Engineer: What surface does this nanobody cover on its target, a hotdog fold thioesterase from Gammaproteobacteria?

The target sequence is MAVDLEEFRQLARVLDMPGRGDHFETLGIRVTDVQRGSVTLQIDYQESLVGNPVSGVIHGGVITTLLDTCCGFSASTLLETLAVTPTIDLRIDYLRPAEPHKPVIAVGEVYHVTRHVLFTRAVAHQGDPSRPVAQAVGNFAQLEPGVFGEFGDNVRQAARSGEGES

The starting binder is DVQLVESGGGLVQPGGSLRLSCAASGFTFSDYWMGWFRQAPGKEREFIGSIQPNGGNTFYAVSEKGRFTISRDNSKNTLYLQMNSLRPEDTAVYYCAAYRFPGGPTYQYWGQGTLVTVSS

A model of the two together, with the target as the first chain:
Amino acid sequence: MAVDLEEFRQLARVLDMPGRGDHFETLGIRVTDVQRGSVTLQIDYQESLVGNPVSGVIHGGVITTLLDTCCGFSASTLLETLAVTPTIDLRIDYLRPAEPHKPVIAVGEVYHVTRHVLFTRAVAHQGDPSRPVAQAVGNFAQLEPGVFGEFGDNVRQAARSGEGES
Amino acid sequence: DVQLVESGGGLVQPGGSLRLSCAASGFTFSDYWMGWFRQAPGKEREFIGSIQPNGGNTFYAVSEKGRFTISRDNSKNTLYLQMNSLRPEDTAVYYCAAYRFPGGPTYQYWGQGTLVTVSS
């Protein structure tokens, strides 16, 4: 039985809140869509993300992190508990530089599942999904069910704290 | 079967406005990225912009300079393009298209197009 997508969406809303100080807040990674087996992320353009100051091109490490997160979150939507799975490997093809002053959107998908591995793919693009700036294939561990229990509890607690708004 | 049907095209004077609609059927509309394209006579098809499946974000080609607005209503399976401050160079056939990842370099479904003519 897979995780409740509404709980996952609640986590996504918490990740958008300022003041956390973590790596995702520093990069400005936002979850903009969640479907079973597929997550969409976005990073808006920031001068702090530039790798080549002459061209304005975003650092390749930013694209790497975006695609790894996108694949991992897509895999997490298929787990029985709300959890983050470890990355086994990730291969990225950098196809073209991201244009400055435009967001980068990543769309990920689980395309195959075994007992021990979730197989994912993703693309990063800047508004036209048929013209990617990068693409990824990644494998994620499928761990024993009990290993993720504490993570799921923490996420559910964070989501309940946010429900006071409704 | 899958259908995308554009409507709302016609003759308009420079500076005018038009609202195009694209009615979708035969697929789960809310699962698809939707895009607007146009093709002027003798030119290649040009990307105008796109909107993600849930409607939360829209993306535009730089040439629009804020004149065009894309929206969608998933309850009506309809995509919209609001075009303002129209110019003669906006004269083209306008197409809607649907894309579901992973789809490669090509949108999977295309409408037949609706003609927009901007002329005095």

Analyst: It covers a patch of beta strands, including the target's Thr32, Gln42, Ile105, Val107 and Val123, and the adjoining loop from Gly127 to Ser130. Numbering is sequential along each chain, with no antibody scheme. All structures and outcomes here are computed predictions, not measurements.

Engineer: As a first step, would histidine in place of Pro102, in the binder's CDR3, hurt how it sticks?

Analyst: No, it should help, actually. The proline rests against the target's Arg121, whereas histidine only grazes Glu109 and Arg121. The binder's Pro105 gains packing on the target's Ser130, so the benefit may be indirect. This becomes the parent sequence, the best so far, on which the next substitution is made.

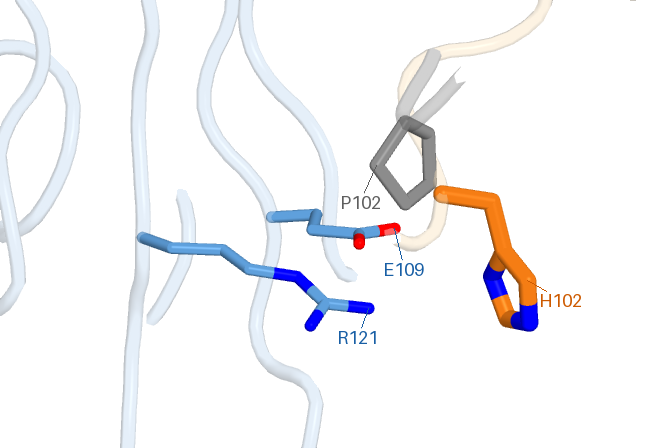
Histidine in place of Pro102 near the target's Glu109 and Arg121, with the old side chain gray, the new one orange and target residues blue. The close-ups each come from a single predicted structure, whose polar contacts are dashed; only those that persist from model to model count as bonds in the text.

Engineer: Which way does affinity shift with serine in place of Trp33 and asparagine in place of Arg100?

Analyst: Downward; it likely drops sharply. Trp33 in CDR1 lies against the target's Ile105, His125 and Pro129, while Arg100 in CDR3 has no stable contact. The variant cannot be placed reliably. Losing the broad indole ring is the likelier cause, though the substitutions are not separated.

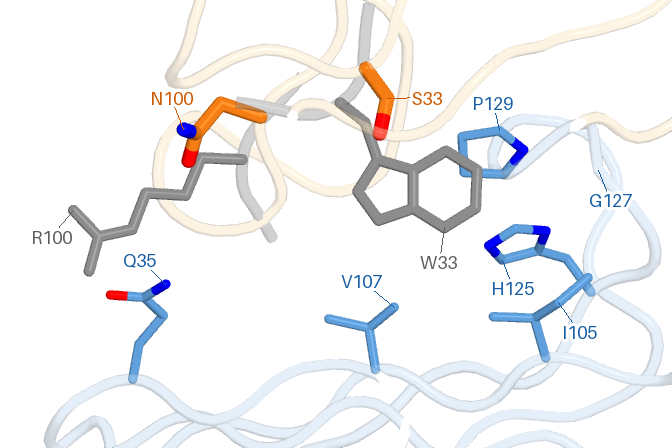
Serine in place of Trp33 and asparagine in place of Arg100, with the target's Ile105, Val107, His125 and Pro129.

Engineer: Would swapping the parent sequence for one with alanine in place of Gly103 improve our hit?

Analyst: No, a setback is predicted. This CDR3 glycine brushes the target's Glu109 and Arg121. Alanine keeps no lasting contact, and the binder's Pro105 leaves the target's Ser130. The loop may need a backbone shape that glycine adopts more easily.

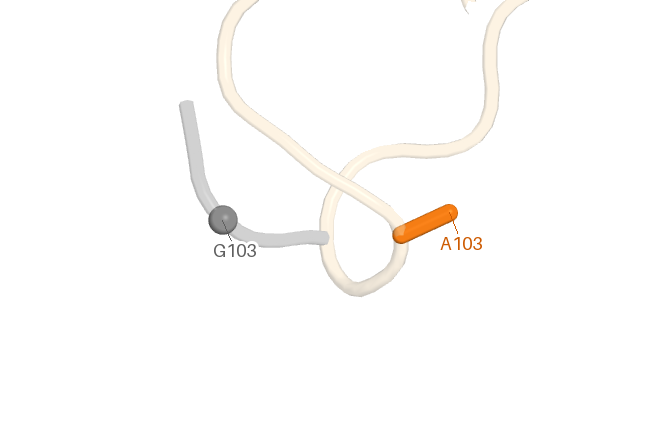
Alanine in place of Gly103, with the old binder laid onto the new pose.

Engineer: Can alanine in place of Ser30, with leucine in place of Pro105, be regarded as beneficial?

Analyst: No, the pair is predicted to be detrimental. In CDR1, alanine just reaches the target's Gln35, where serine has no steady partner. In CDR3, leucine loses proline's packing on the target's Ser130. The binder's Asn54 gains contact with the target's Asp33, but its Tyr107 loses a hydrogen bond to the target's Asp128. The losses along that target loop plausibly outweigh the gains.

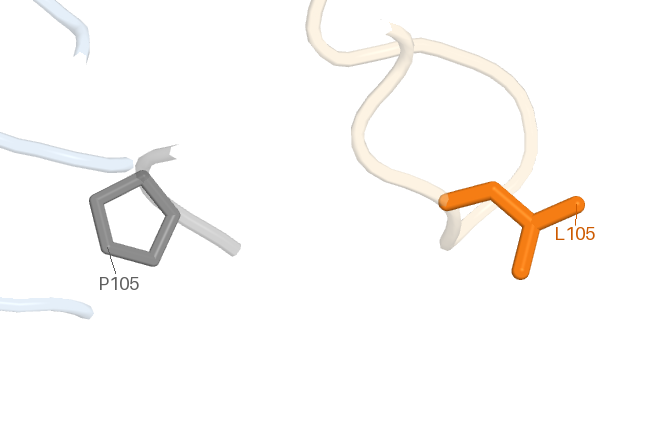
Leucine in place of Pro105, with the old binder laid onto the new pose.

Engineer: Summarise the consequence of threonine in place of Ser30 and leucine in place of Tyr107.

Analyst: Reduced binding is expected. Threonine adds only a faint touch on the target's Gln35. Tyr107 in CDR3 hydrogen-bonds to the target's Asp128 and lies against Pro129 and Ser130; leucine, with neither ring nor hydroxyl, keeps none of this. The binder's Phe101 also trades the target's Glu109, Arg121 and Ala122 for His125. New contacts from binder Asn54 to target Asp33, and binder Arg100 to target Glu109, apparently cannot compensate.

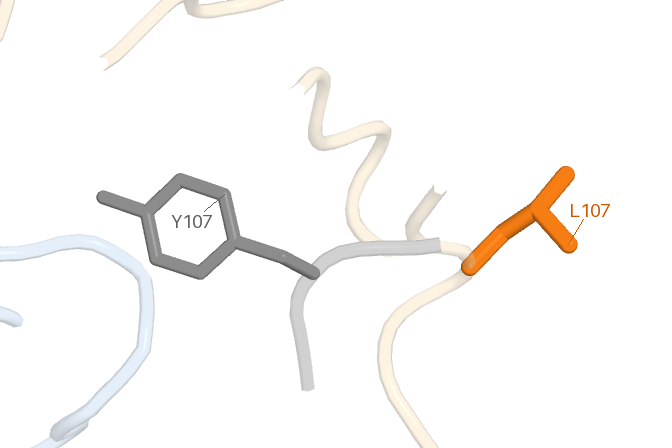
Leucine in place of Tyr107, with the old binder laid onto the new pose.

Engineer: Would isoleucine in place of His102 hurt?

Analyst: Yes, it's predicted to hurt. Both side chains only skim the target's Glu109 and Arg121, so local contacts explain little. The binder's Pro105 does lose its packing on the target's Ser130, again suggesting an effect on loop shape.

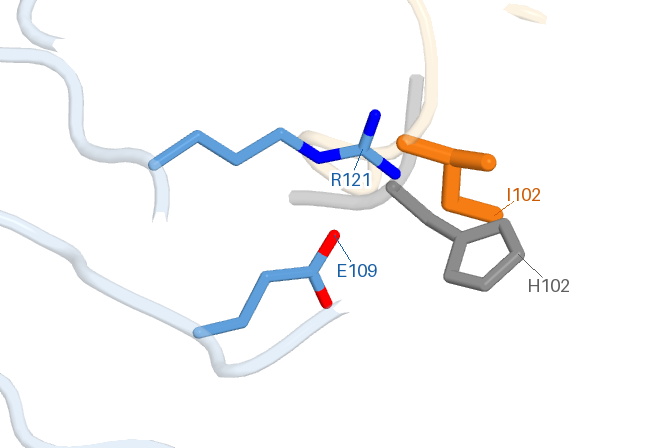
Isoleucine in place of His102, beside the target's Glu109 and Arg121.

Engineer: Predict the direction of affinity with lysine in place of Phe59.

Analyst: Likely steeply downward. This CDR2 ring sits on the target's Pro103, Ile105 and Gly127, and with lysine no dependable binding pose emerges. A flexible, charged side chain probably suits that nonpolar patch poorly.

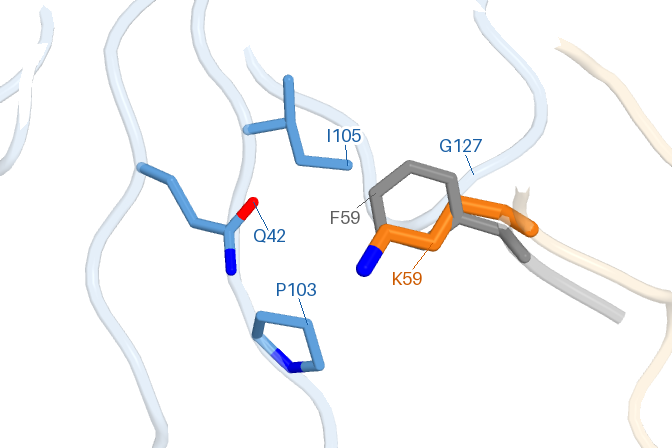
Lysine in place of Phe59, with the target's Gln42, Pro103, Ile105 and Gly127.

Engineer: Would isoleucine in place of Tyr99 and proline in place of Phe101 improve on the parent sequence?

Analyst: Yes, a predicted improvement. Isoleucine keeps tyrosine's contact with the target's Pro129 and adds Ser130. Phenylalanine spans the target's Val107 to Glu109 and Arg121 to Val123, whereas proline covers just Val107 and Pro129. The binder's His102 now occupies that strand surface and hydrogen-bonds to the target's Val107 backbone, while binder Arg100 forms a salt bridge with target Glu109. The smaller residues may let CDR3 settle differently, though neither can take sole credit. Both enter the parent sequence.

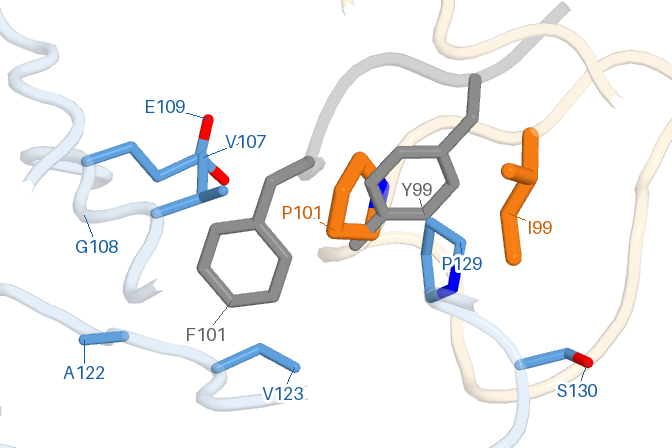
Isoleucine in place of Tyr99 and proline in place of Phe101, with target residues including Val107, Val123, Pro129 and Ser130.

Engineer: Is leucine in place of Gln52, with asparagine in place of His102, beneficial?

Analyst: No, it is likely inconsequential. In CDR2, leucine grazes the target's Thr32, Asp33 and Thr40, as glutamine does. Asparagine keeps histidine's hydrogen bond to the target's Val107 backbone and adds one to the Ala122 backbone, but gives up packing on Val107, Gly108 and Val123. These changes may cancel. The parent sequence stays.

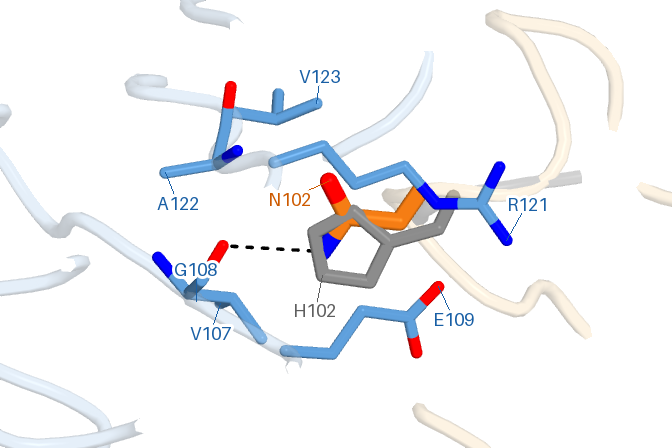
Asparagine in place of His102, with the target's Val107 to Glu109 and Arg121 to Val123.

Engineer: What follows from aspartate in place of Gln52 and asparagine in place of Gly55?

Analyst: Weaker predicted binding. Aspartate loses glutamine's light contacts, while asparagine brushes the target's Gln42, which glycine does not. Nearby, the binder's Asn54 and Asn57 lose their hydrogen bonds to the target's Thr32 backbone and Gln42, respectively. Disturbing this polar edge of CDR2 seems to cost more than new contacts elsewhere return.

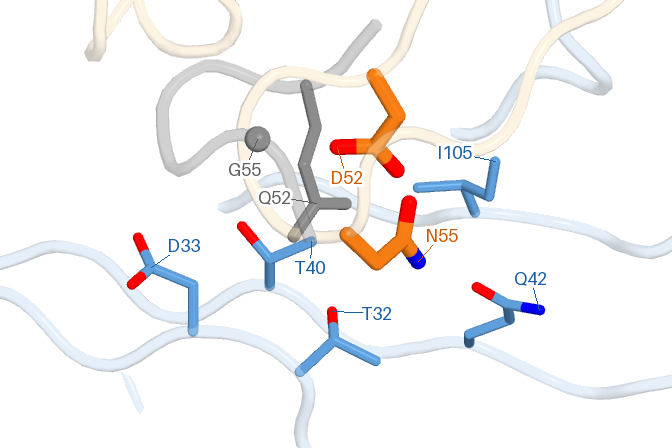
Aspartate in place of Gln52 and asparagine in place of Gly55, with the target's Thr32, Asp33, Thr40 and Gln42.

Engineer: Would leucine in place of both Phe59 and Pro101 hurt?

Analyst: Yes, it's predicted to hurt badly. The binder's Leu59 keeps the target's Ile105 and Gly127 but misses Pro103, while its Leu101 adds the target's Val123 to proline's contacts. Framework contacts grow, but binder Asn54 loses its hydrogen bond and Arg100 its salt bridge. Losing either the flat ring or proline's rigidity could be responsible.

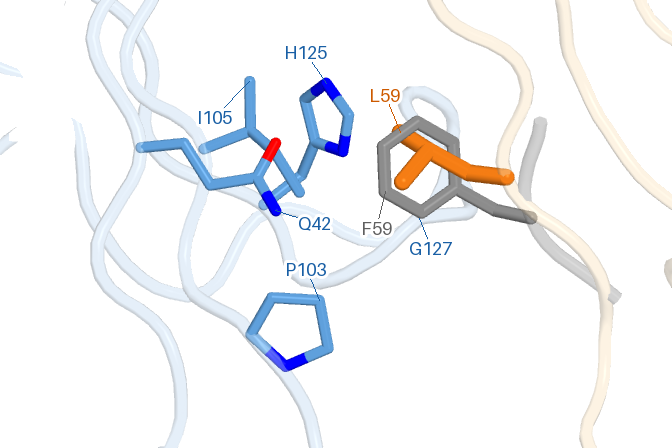
Leucine in place of Phe59, with the target's Pro103, Ile105, His125 and Gly127.

Engineer: In which direction does asparagine in place of Thr106 move affinity?

Analyst: Neither; it is likely about unchanged. This CDR3 threonine hardly meets the target's Ser130, and asparagine has no steady partner. The binder's Pro105 also comes off the target's Ser130 and Pro132, so that packing seems dispensable in this parent sequence. The substitution is not kept.

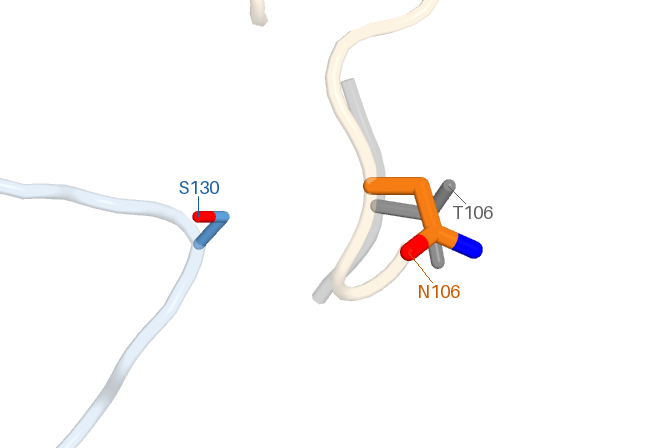
Asparagine in place of Thr106, near the target's Ser130.

Engineer: Would moving to tyrosine in place of Asn57 and leucine in place of Ile99 improve our hit?

Analyst: No, a large setback is predicted. In the parent sequence, Asn57 hydrogen-bonds to the target's Gln42, and Ile99 rests on the target's Pro129 and Ser130. The variant has no trustworthy pose. Tyrosine may crowd a polar site, or leucine's branching may fit poorly; this step cannot distinguish them.

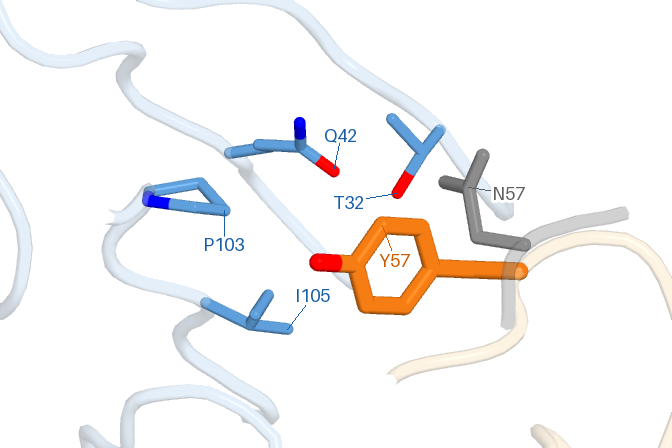
Tyrosine in place of Asn57, with the target's Thr32, Gln42, Pro103 and Ile105.

Engineer: Can isoleucine in place of Phe59 be called beneficial?

Analyst: No, it is expected to be strongly detrimental. Phenylalanine's seat on the target's Pro103, Ile105 and Gly127 gives way to an uncertain placement of the binder. Since isoleucine is also nonpolar, hydrophobicity alone seems insufficient. A need for the flat aromatic ring would fit the lysine and leucine variants too.

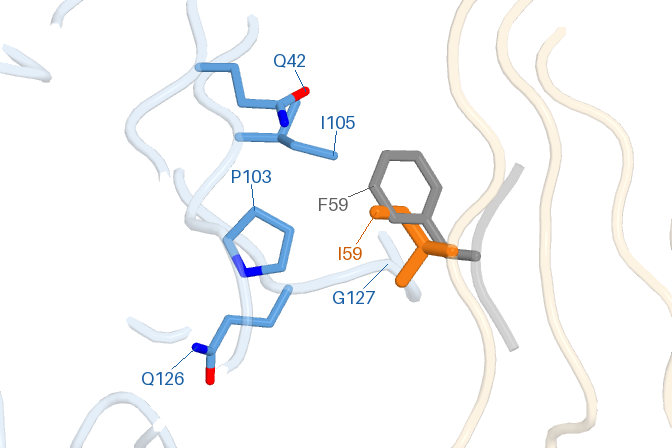
Isoleucine in place of Phe59, with the target's Pro103, Ile105, Gln126 and Gly127.

Engineer: Summarise the effect of proline in place of His102.

Analyst: Enhanced binding is predicted. Proline covers the same target residues as histidine, Val107 to Glu109 and Arg121 to Val123, without the hydrogen bond. The binder's Arg100 salt bridge and Pro105 packing go, but its Gly103 backbone bonds to the target's Glu109, and framework Phe47 meets the target's Gly127. This reverses the first step, probably because the neighbours differ: with Ile99 and Pro101 in the binder, position 102 lies on the strands, where a rigid ring may fit well. Proline joins the parent sequence.

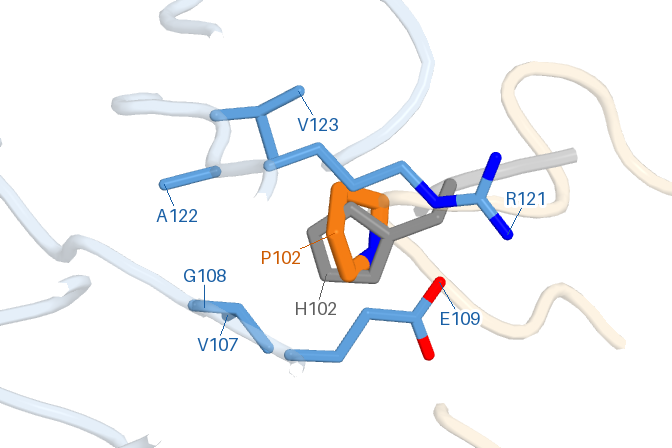
Proline in place of His102, with the target's Val107 to Glu109 and Arg121 to Val123.

Engineer: Would glutamine in place of Ser50 weaken the binder's hold?

Analyst: Yes, it's predicted to weaken it greatly. This CDR2 serine hydrogen-bonds to the backbone of the target's Gly127, and the glutamine variant finds no convincing pose. There is probably too little room for a longer side chain.

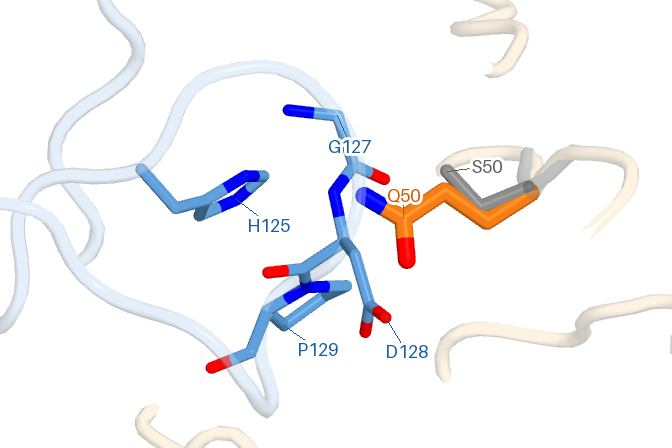
Glutamine in place of Ser50, laid onto the earlier design's pose, with the target's His125, Gly127, Asp128 and Pro129.

Engineer: Where does affinity go with glutamine in place of Pro53 and leucine in place of Ile99?

Analyst: Likely far downward. In CDR2, proline grazes the target's Gln35, and glutamine adds light touches on Asp33 and Thr40. Leucine keeps isoleucine's contacts with the target's Pro129 and Ser130. Yet the pose shifts, separating the binder's Phe47, Pro101 and Pro102 from the target's Gly127, Pro129 and Gly108, respectively. Either substitution could cause that. Both variants carrying Leu99 fare very poorly, but neither isolates it.

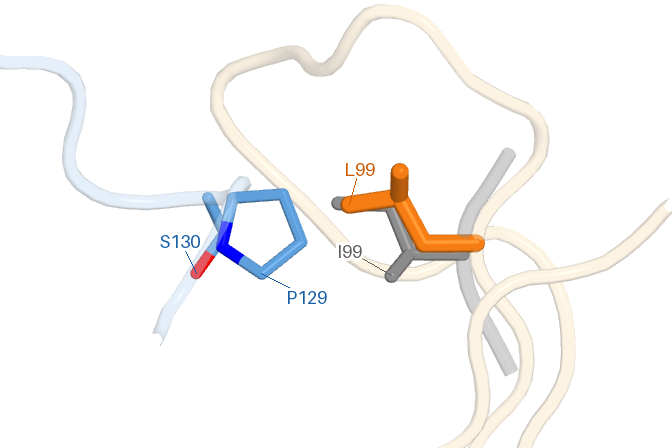
Leucine in place of Ile99, with the target's Pro129 and Ser130.

Engineer: Which design is best overall?

Analyst: The one with isoleucine in place of Tyr99 and proline in place of Phe101, and with Pro102 restored. It is predicted to bind far better than the start, with a confidently modelled interface.

Its sequence is DVQLVESGGGLVQPGGSLRLSCAASGFTFSDYWMGWFRQAPGKEREFIGSIQPNGGNTFYAVSEKGRFTISRDNSKNTLYLQMNSLRPEDTAVYYCAAIRPPGGPTYQYWGQGTLVTVSS

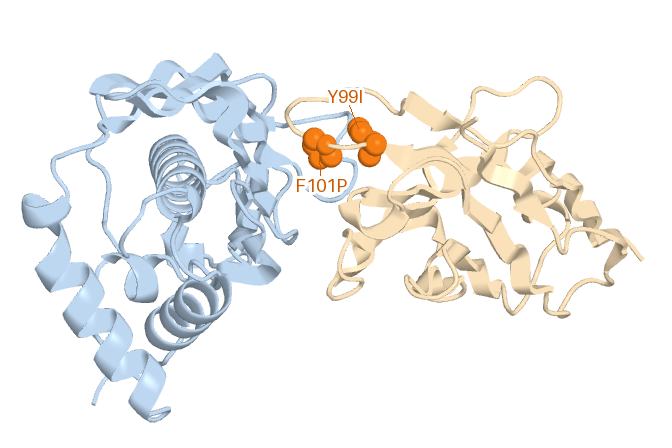
The whole final complex, target pale blue and binder pale orange, with side chains that differ from the start as orange spheres.

Engineer: So what does this target want from a binder?

Analyst: The predictions favor aromatic rings at binder positions 33 and 59, around the target's Ile105, with the clearest evidence for Phe59. In CDR3 they favor compact nonpolar residues: Ile99 on the target's Pro129, and Pro101 and Pro102 around the target's Val107. Beside these, they favor keeping the binder's Gly103, and its Tyr107 for the hydrogen bond to the target's Asp128. In CDR2 they favor short polar side chains, with Ser50, Asn54 and Asn57 bonding to the target's Gly127, Thr32 and Gln42, respectively. They disfavor charged or aliphatic replacements for the binder's Phe59, extra length at its Ser50 and, less certainly, leucine at position 99. The favored residue at binder position 102 depends on its neighbours, so it is worth revisiting whenever they change.